A tryptophan on a β-strand, near a proline and several arginines, marks this site on the phage head-tail adapter protein from Hyphomicrobiales. The sequence used may represent one domain of the protein.

Target: MRAGAKSLHPGRLTKVVTLERAATAPSGDTVWTADGTLRAGIEPVGAGERELAGHVEGTATHRILLNGRAAVTSRDRLVLGDRRFRILAAYDPDETGRWLVCLVEEASR

Starting design, an 88-residue helical minibinder: GDEELARRVDAEYDEVEDYALRMLDVVLGDEERLRAIRAMFWDVEEAYDRAKRGRASRRERRRLLRRLRRLRRRAERELRELLAAAAQ

The predicted pose of the binder on its target:
Amino acid sequence: MRAGAKSLHPGRLTKVVTLERAATAPSGDTVWTADGTLRAGIEPVGAGERELAGHVEGTATHRILLNGRAAVTSRDRLVLGDRRFRILAAYDPDETGRWLVCLVEEASR
Amino acid sequence: GDEELARRVDAEYDEVEDYALRMLDVVLGDEERLRAIRAMFWDVEEAYDRAKRGRASRRERRRLLRRLRRLRRRAERELRELLAAAAQ
């Protein structure tokens, strides 16, 4: 069975985020470089999702649903306007390869 | 039999879902088109969910398969048109 029907639906991809890659400048500083945009669904995490992310460094604030074709890694971040999301975990929620879920922590302003 | 019908329904649903995701990657800022794409999946989502939970009759599954095939053909056509417009 697919993960809950309400959570995996193309109609939930209502936002456009910028995918940013981490690179190291000659100075050694981390530099973020935009590498395209992705359709995304962004929702606050529930209690169970916070527990899953709690076994990983960081505190999850949101779940971001993406097309499984998105080439997103844990070193990348997702940006919506001035909102920045650090990726804590990424997984295939129904093991079909069509979806990717990122558990993310929104940076403090 | 019933197993093959279920497999065919799953395969068609997967194709429809894949086309929808591909279309959403191409469509930016066109709210009418986005609404139409989302609506395509409202038609079948409840029926598919019931079929996956084993709550659909054989007749209901056959009906769903026909709906999915029509939707897949529409989605394929829509995607082709979107990709052609983007390549202009």

All structures are modeled, and all effects on binding are predictions untested by experiment. Each variant is made from the running best, initially the starting design, and its substitutions carry forward only if it ranks higher. Substitutions always refer to the binder.

## Variant 1: Arg38Tyr

Arg38Tyr ranks lower than the starting design. It exchanges a flexible, positive side chain in helix 2 for an aromatic ring. Neither design can be placed reliably on the target, so no contact explains the difference.

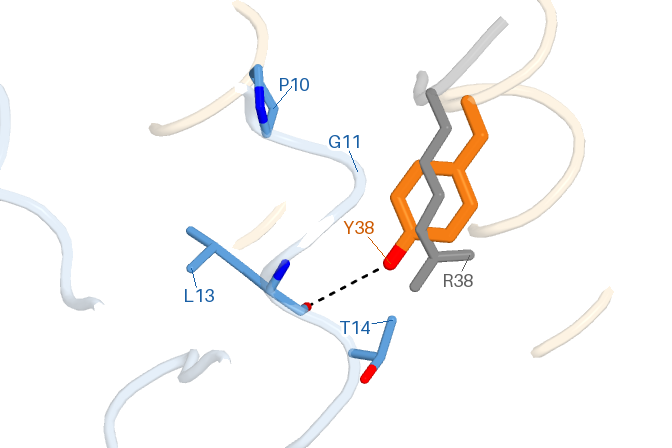
Arg38Tyr, with the old side chain in gray, the new one in orange, and target Pro10, Gly11, Leu13 and Thr14 in blue. Throughout, dashed lines are the polar contacts of just the one model drawn; some don't hold up in repeat predictions, and the text doesn't count them.

## Variant 2: Asp25Trp/Arg38Tyr

Asp25Trp/Arg38Tyr also ranks lower. The same tyrosine now comes with a bulky indole in place of a helix 1 carboxylate. The added aromatic surface leaves the binding mode unresolved.

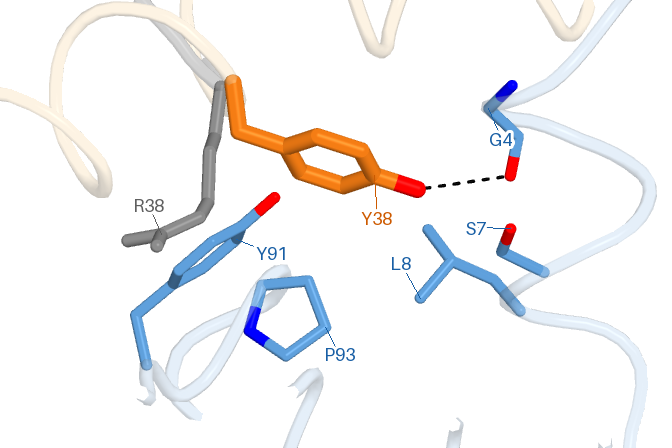
Arg38Tyr with target Gly4, Ser7, Leu8, Tyr91 and Pro93, the old binder overlaid on the new pose.

## Variant 3: Asp25His

With Asp25His, the design ranks lower. A largely neutral imidazole replaces the acid, and placement remains uncertain. Both variants lacking Asp25 fall behind, which may reflect a preference for aspartate here.

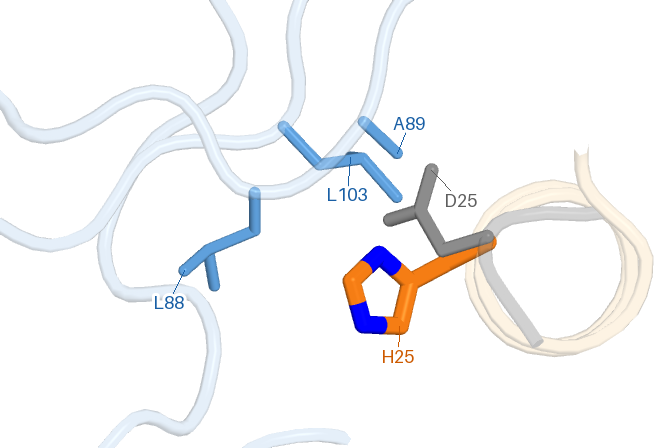
Asp25His with target Leu88, Ala89 and Leu103, the old binder overlaid on the new pose.

## Variant 4: Arg22Tyr/Leu24Met

Arg22Tyr/Leu24Met ranks lower than the running best. Helix 1 loses a positive charge and trades a branched hydrophobic side chain for a more flexible one. The modeled complex is too uncertain to implicate either change.

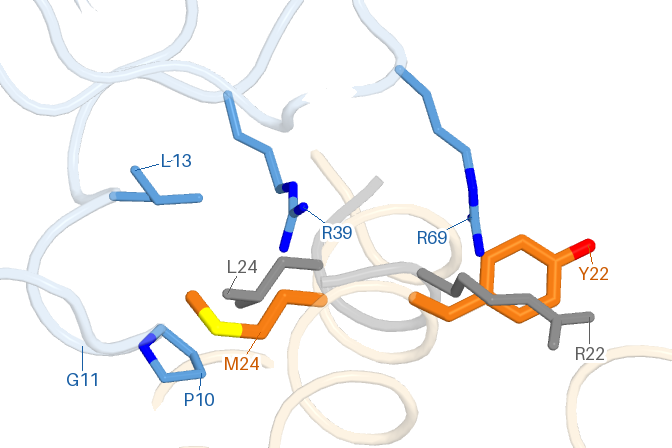
Arg22Tyr/Leu24Met with target Pro10, Gly11, Leu13, Arg39 and Arg69.

## Variant 5: Asp18Met/Leu28Glu

The pair Asp18Met/Leu28Glu ranks lower. Net charge is preserved, as an acid leaves helix 1 and another replaces a leucine in the following loop. No dependable interface emerges to explain the result.

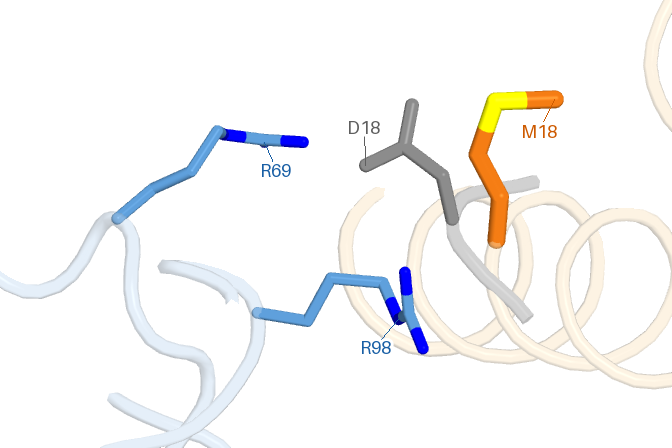
Asp18Met with target Arg69 and Arg98.

## Variant 6: Glu17Arg/Leu24Val

Glu17Arg/Leu24Val lowers the ranking. It reverses a charge on helix 1 and introduces a shorter, β-branched residue that generally favors helices less than leucine. Either could matter, but the binder's position is unresolved.

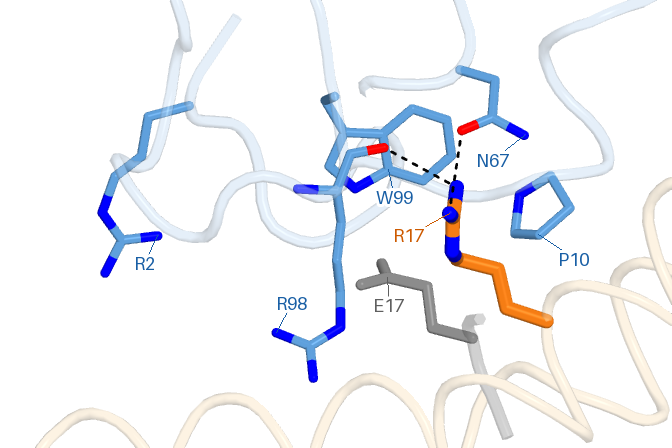
Glu17Arg with target Arg2, Pro10, Asn67, Arg98 and Trp99.

## Variant 7: Tyr48Arg

Tyr48Arg ranks about level with the running best and is not retained. The new arginine in helix 2 makes no persistent contact with the target, consistent with a position outside the interface.

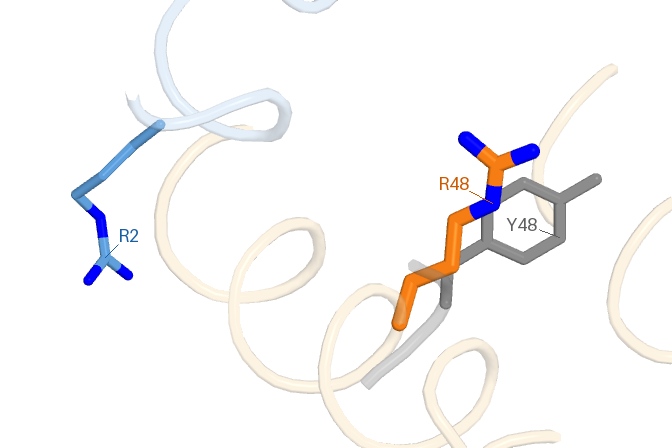
Tyr48Arg with target Arg2.

## Variant 8: Leu24Glu

Leu24Glu ranks lower. A carboxylate replaces a hydrophobic side chain on helix 1, again without a reliable binding mode. This single substitution suggests that the leucine is useful, as the paired methionine and valine variants could only hint.

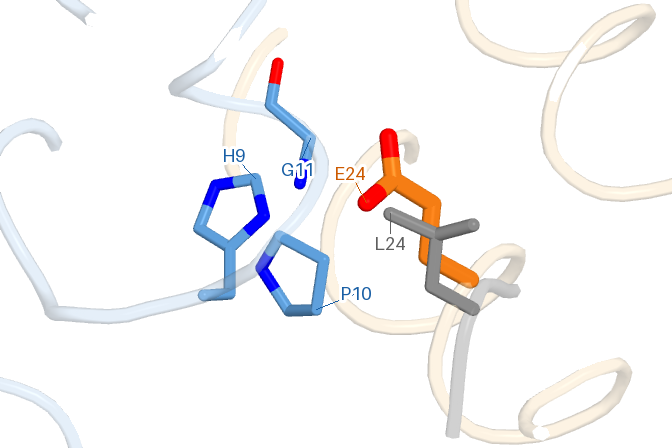
Leu24Glu with target His9, Pro10 and Gly11, the old binder overlaid on the new pose.

## Variant 9: Asp14Gln

Asp14Gln ranks far higher and becomes the running best. The binder now adopts a well-defined position, in which Gln14 of helix 1 rests against target Arg98 and hydrogen bonds to it through the binder backbone. The longer, neutral side chain may fit better along the arginine. Simple charge pairing does not explain the gain, since it would favor the original aspartate.

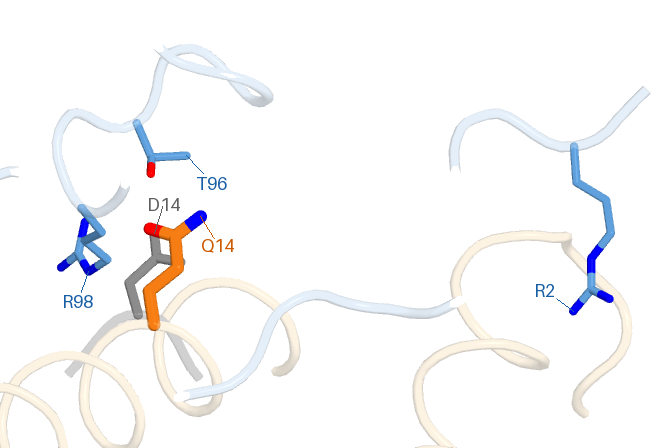
Asp14Gln with target Arg2, Thr96 and Arg98.

## Variant 10: Leu83Glu

On the Gln14 background, Leu83Glu ranks far lower. Neither side chain at this helix 3 position engages the target, yet the interface rearranges. Binder Leu21 leaves target Asn67, and binder Leu28 leaves target Thr37 and Arg39, while other contacts form with target Pro10, Thr14 and Arg39. The charge may disturb packing among the binder's own helices.

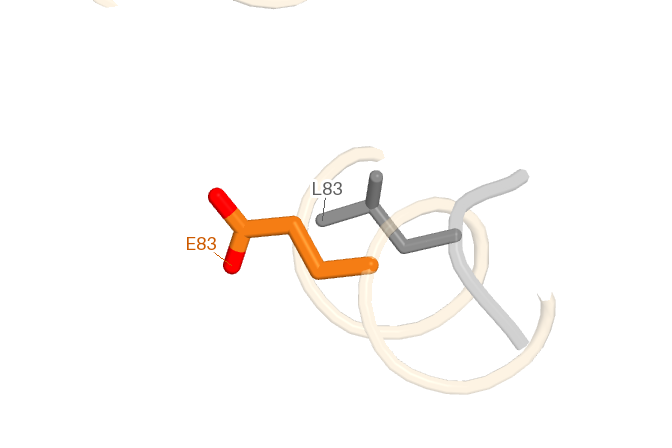
Leu83Glu, with no target residue near enough to be drawn.

## Variant 11: Gln14Met/Glu17Tyr

Gln14Met/Glu17Tyr ranks far lower. In the running best, Gln14 meets target Arg98, while Glu17 lies against target Trp99 and hydrogen bonds to it. Replacing both with less polar side chains leaves the complex poorly defined. Loss of the glutamine or crowding by the tyrosine could be responsible.

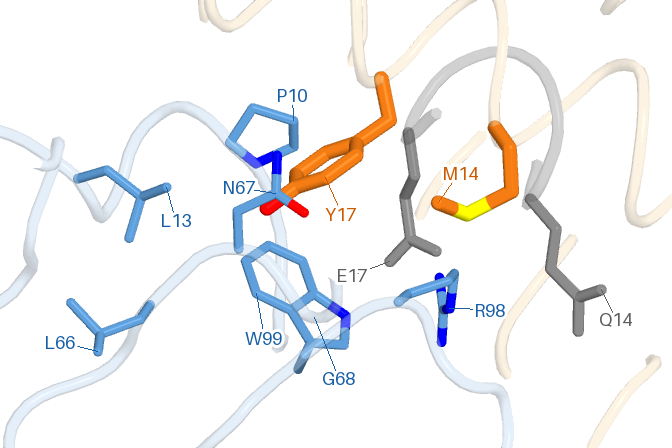
Gln14Met/Glu17Tyr with target residues including Pro10, Asn67, Arg98 and Trp99.

## Variant 12: Arg22Asp

The charge reversal Arg22Asp ranks far lower. Binder Arg22 lies against target Arg69 despite their like charges, so an acid might seem a better partner, but the variant has no reliable placement. Arginines can stack against each other, and the short aspartate may lose such packing. It could also repel binder Asp18 and Asp25 on adjacent helical turns.

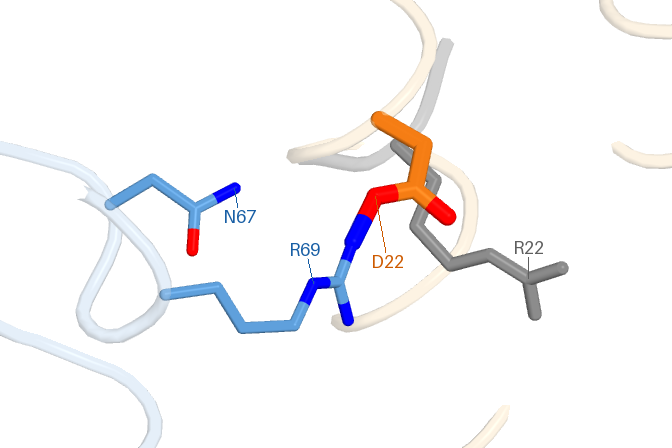
Arg22Asp with target Asn67 and Arg69.

## Variant 13: Leu21Thr/Leu34Ala

Leu21Thr/Leu34Ala ranks lower. Leu21 in helix 1 contacts target Pro10, Asn67, Arg98 and Trp99, whereas threonine gives up Arg98, reaches Leu13 and hydrogen bonds to Asn67. In helix 2, alanine loses the contacts of Leu34 with target Gly11 and Thr14.

The binder shifts, and its Glu17 gains a salt bridge to target Arg98, but its Gln14 and Asp25 lose their hydrogen bonds to target Arg98 and Asn67, respectively. The new polar contacts apparently do not offset the losses.

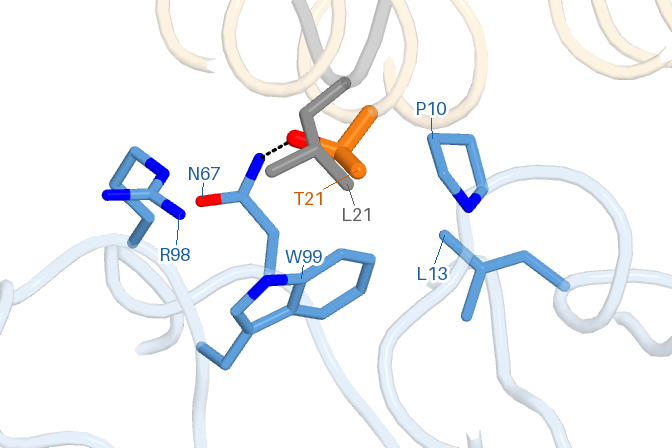
Leu21Thr with target Pro10, Leu13, Asn67, Arg98 and Trp99.

## Variant 14: Asp25Val/Leu28Glu

With Asp25Val/Leu28Glu, the design ranks far lower, and its position becomes uncertain. Valine cannot reproduce the hydrogen bond from Asp25 to target Asn67. Glutamate puts a charge where Leu28 covers target strand residues Thr37, Leu38 and Arg39. Either change could be costly, in keeping with the earlier variants at both positions.

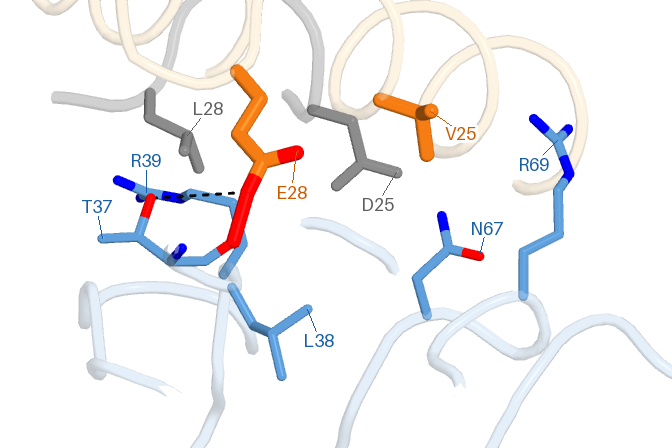
Asp25Val/Leu28Glu with target Thr37, Leu38, Arg39, Asn67 and Arg69.

## Variant 15: Leu24Ala/Leu34Val

Leu24Ala/Leu34Val ranks far lower. Leu24 sits against target Pro10 and Leu13, and Leu34 against target Gly11 and Thr14. Shortening both leaves no dependable binding mode, plausibly because too little nonpolar surface remains to cover this patch.

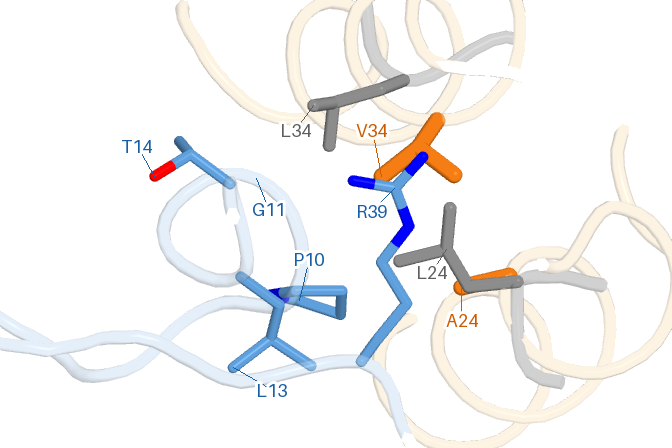
Leu24Ala/Leu34Val overlaid on the earlier design's pose, with target Pro10, Gly11, Leu13, Thr14 and Arg39.

## Variant 16: Leu34Ala

Leu34Ala alone leaves the ranking essentially unchanged and is not retained. The alanine withdraws from target Gly11 and Thr14 and only grazes target Arg39. Other contacts readjust, with binder Leu28 reaching target Val16 and binder Arg38 hydrogen bonding to the backbone of target Leu13.

Leu34 thus appears dispensable. This points toward Leu21Thr and Leu24Ala as the costly substitutions in variants 13 and 15, although valine at position 34 could carry its own penalty.

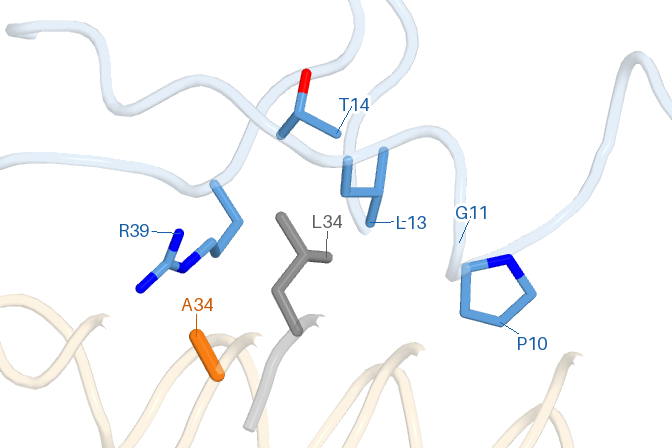
Leu34Ala with target Pro10, Gly11, Leu13, Thr14 and Arg39.

## Variant 17: Arg38Pro/Phe41Trp

Arg38Pro/Phe41Trp ranks far lower. In the running best, these helix 2 residues meet one short target segment, Arg38 at its Gly11 and Phe41 at its His9 and Pro10. The variant cannot be placed reliably. Proline may distort the helix, and tryptophan may be too large for the space.

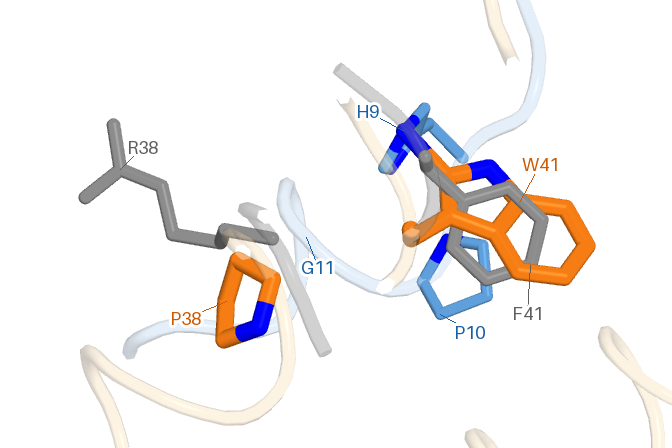
Arg38Pro/Phe41Trp with target His9, Pro10 and Gly11.

## Variant 18: Leu34Ala/Ala56Ser

Leu34Ala/Ala56Ser ranks higher, and both substitutions join Gln14 in the running best. Position 34 again releases target Gly11 and Thr14. Binder Glu17 gains contact with target Pro10 and a salt bridge to target Arg98, while binder Gln14 loses its hydrogen bond to that arginine.

Because Leu34Ala alone is neutral, the gain seems to require Ala56Ser, alone or in combination. Neither residue at loop position 56 contacts the target steadily, so any effect is presumably indirect.

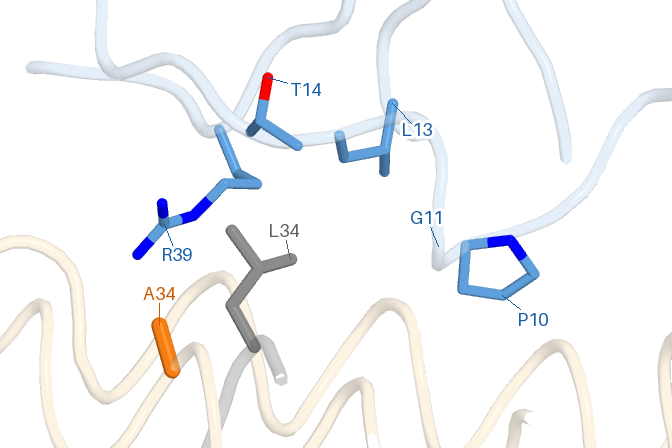
Leu34Ala in the paired variant, with target Pro10, Gly11, Leu13, Thr14 and Arg39.

## Variant 19: Glu17Val/Trp42Lys

Glu17Val/Trp42Lys ranks higher and is carried forward. Valine keeps the contacts with target Pro10 and Trp99 but gives up glutamate's hydrogen bond to Trp99 and salt bridge to Arg98. Binder Leu21 regains target Asn67, and the backbones of binder Gln14 and Leu24 hydrogen bond to target Arg98 and Arg39, respectively.

A compact nonpolar side chain may suit the proline and indole rings better than a carboxylate. However, Trp42Lys also removes a large hydrophobic group outside the interface, and the two effects are not separated.

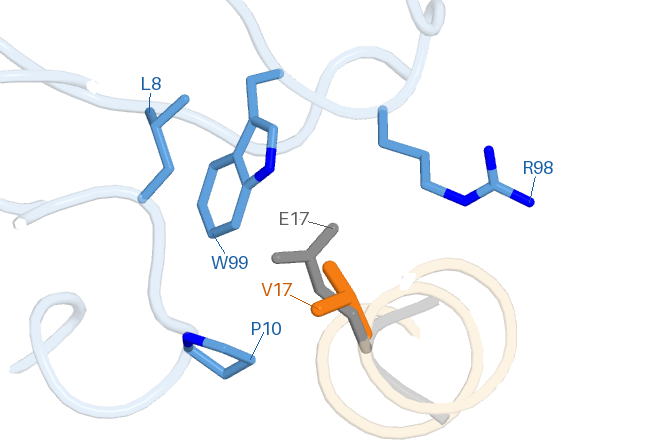
Glu17Val with target Leu8, Pro10, Arg98 and Trp99.

## Final design and target preferences

The best design overall is variant 19, carrying Asp14Gln/Glu17Val/Leu34Ala/Trp42Lys/Ala56Ser. It ranks far higher than the starting design, and its interface is predicted with confidence.

Final sequence: GDEELARRVDAEYQEVVDYALRMLDVVLGDEERARAIRAMFKDVEEAYDRAKRGRSSRRERRRLLRRLRRLRRRAERELRELLAAAAQ

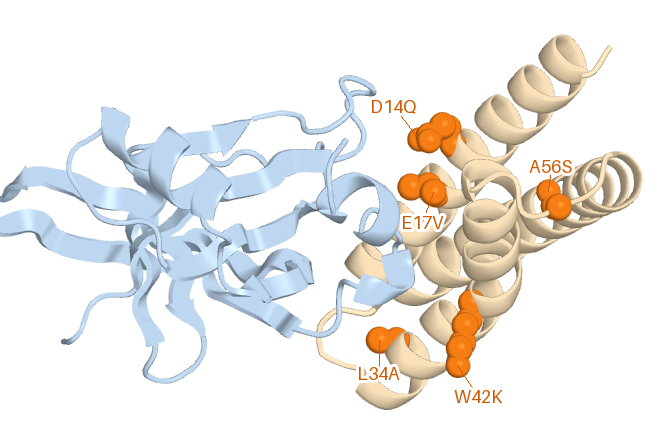
The final complex, with the target in pale blue, the binder in pale orange and side chains that differ from the start as orange spheres.

The predictions favor an aliphatic stripe along binder helix 1. Val17, Ala20, Leu21 and Leu24 together cover target Pro10, Leu13 and Trp99, and binder Leu28 extends the stripe to target Val16, Leu38 and Arg39. Glutamine at binder position 14, beside target Arg98, gives the clearest gain from a single substitution.

Polar side chains border this stripe. Binder Asp18 and Glu31 form salt bridges to target Arg69 and Arg39, respectively, binder Asp25 hydrogen bonds to target Asn67, and binder Arg22 lies along target Arg69. Binder Tyr13, Arg38, Glu45 and Asp49 engage the target segment from His9 to Thr14. Several of these roles rest on the modeled structure alone.

The predictions disfavor acids at binder positions 14, 22, 24 and 83, even though the last lies outside the interface. On the less direct evidence of paired substitutions, they also disfavor shortening Leu21 or Leu24, charging position 28, placing arginine or tyrosine at position 17, and combining proline at 38 with tryptophan at 41. Overall, they favor preserving close nonpolar packing around the target's proline and tryptophan over simply adding acids opposite its arginines.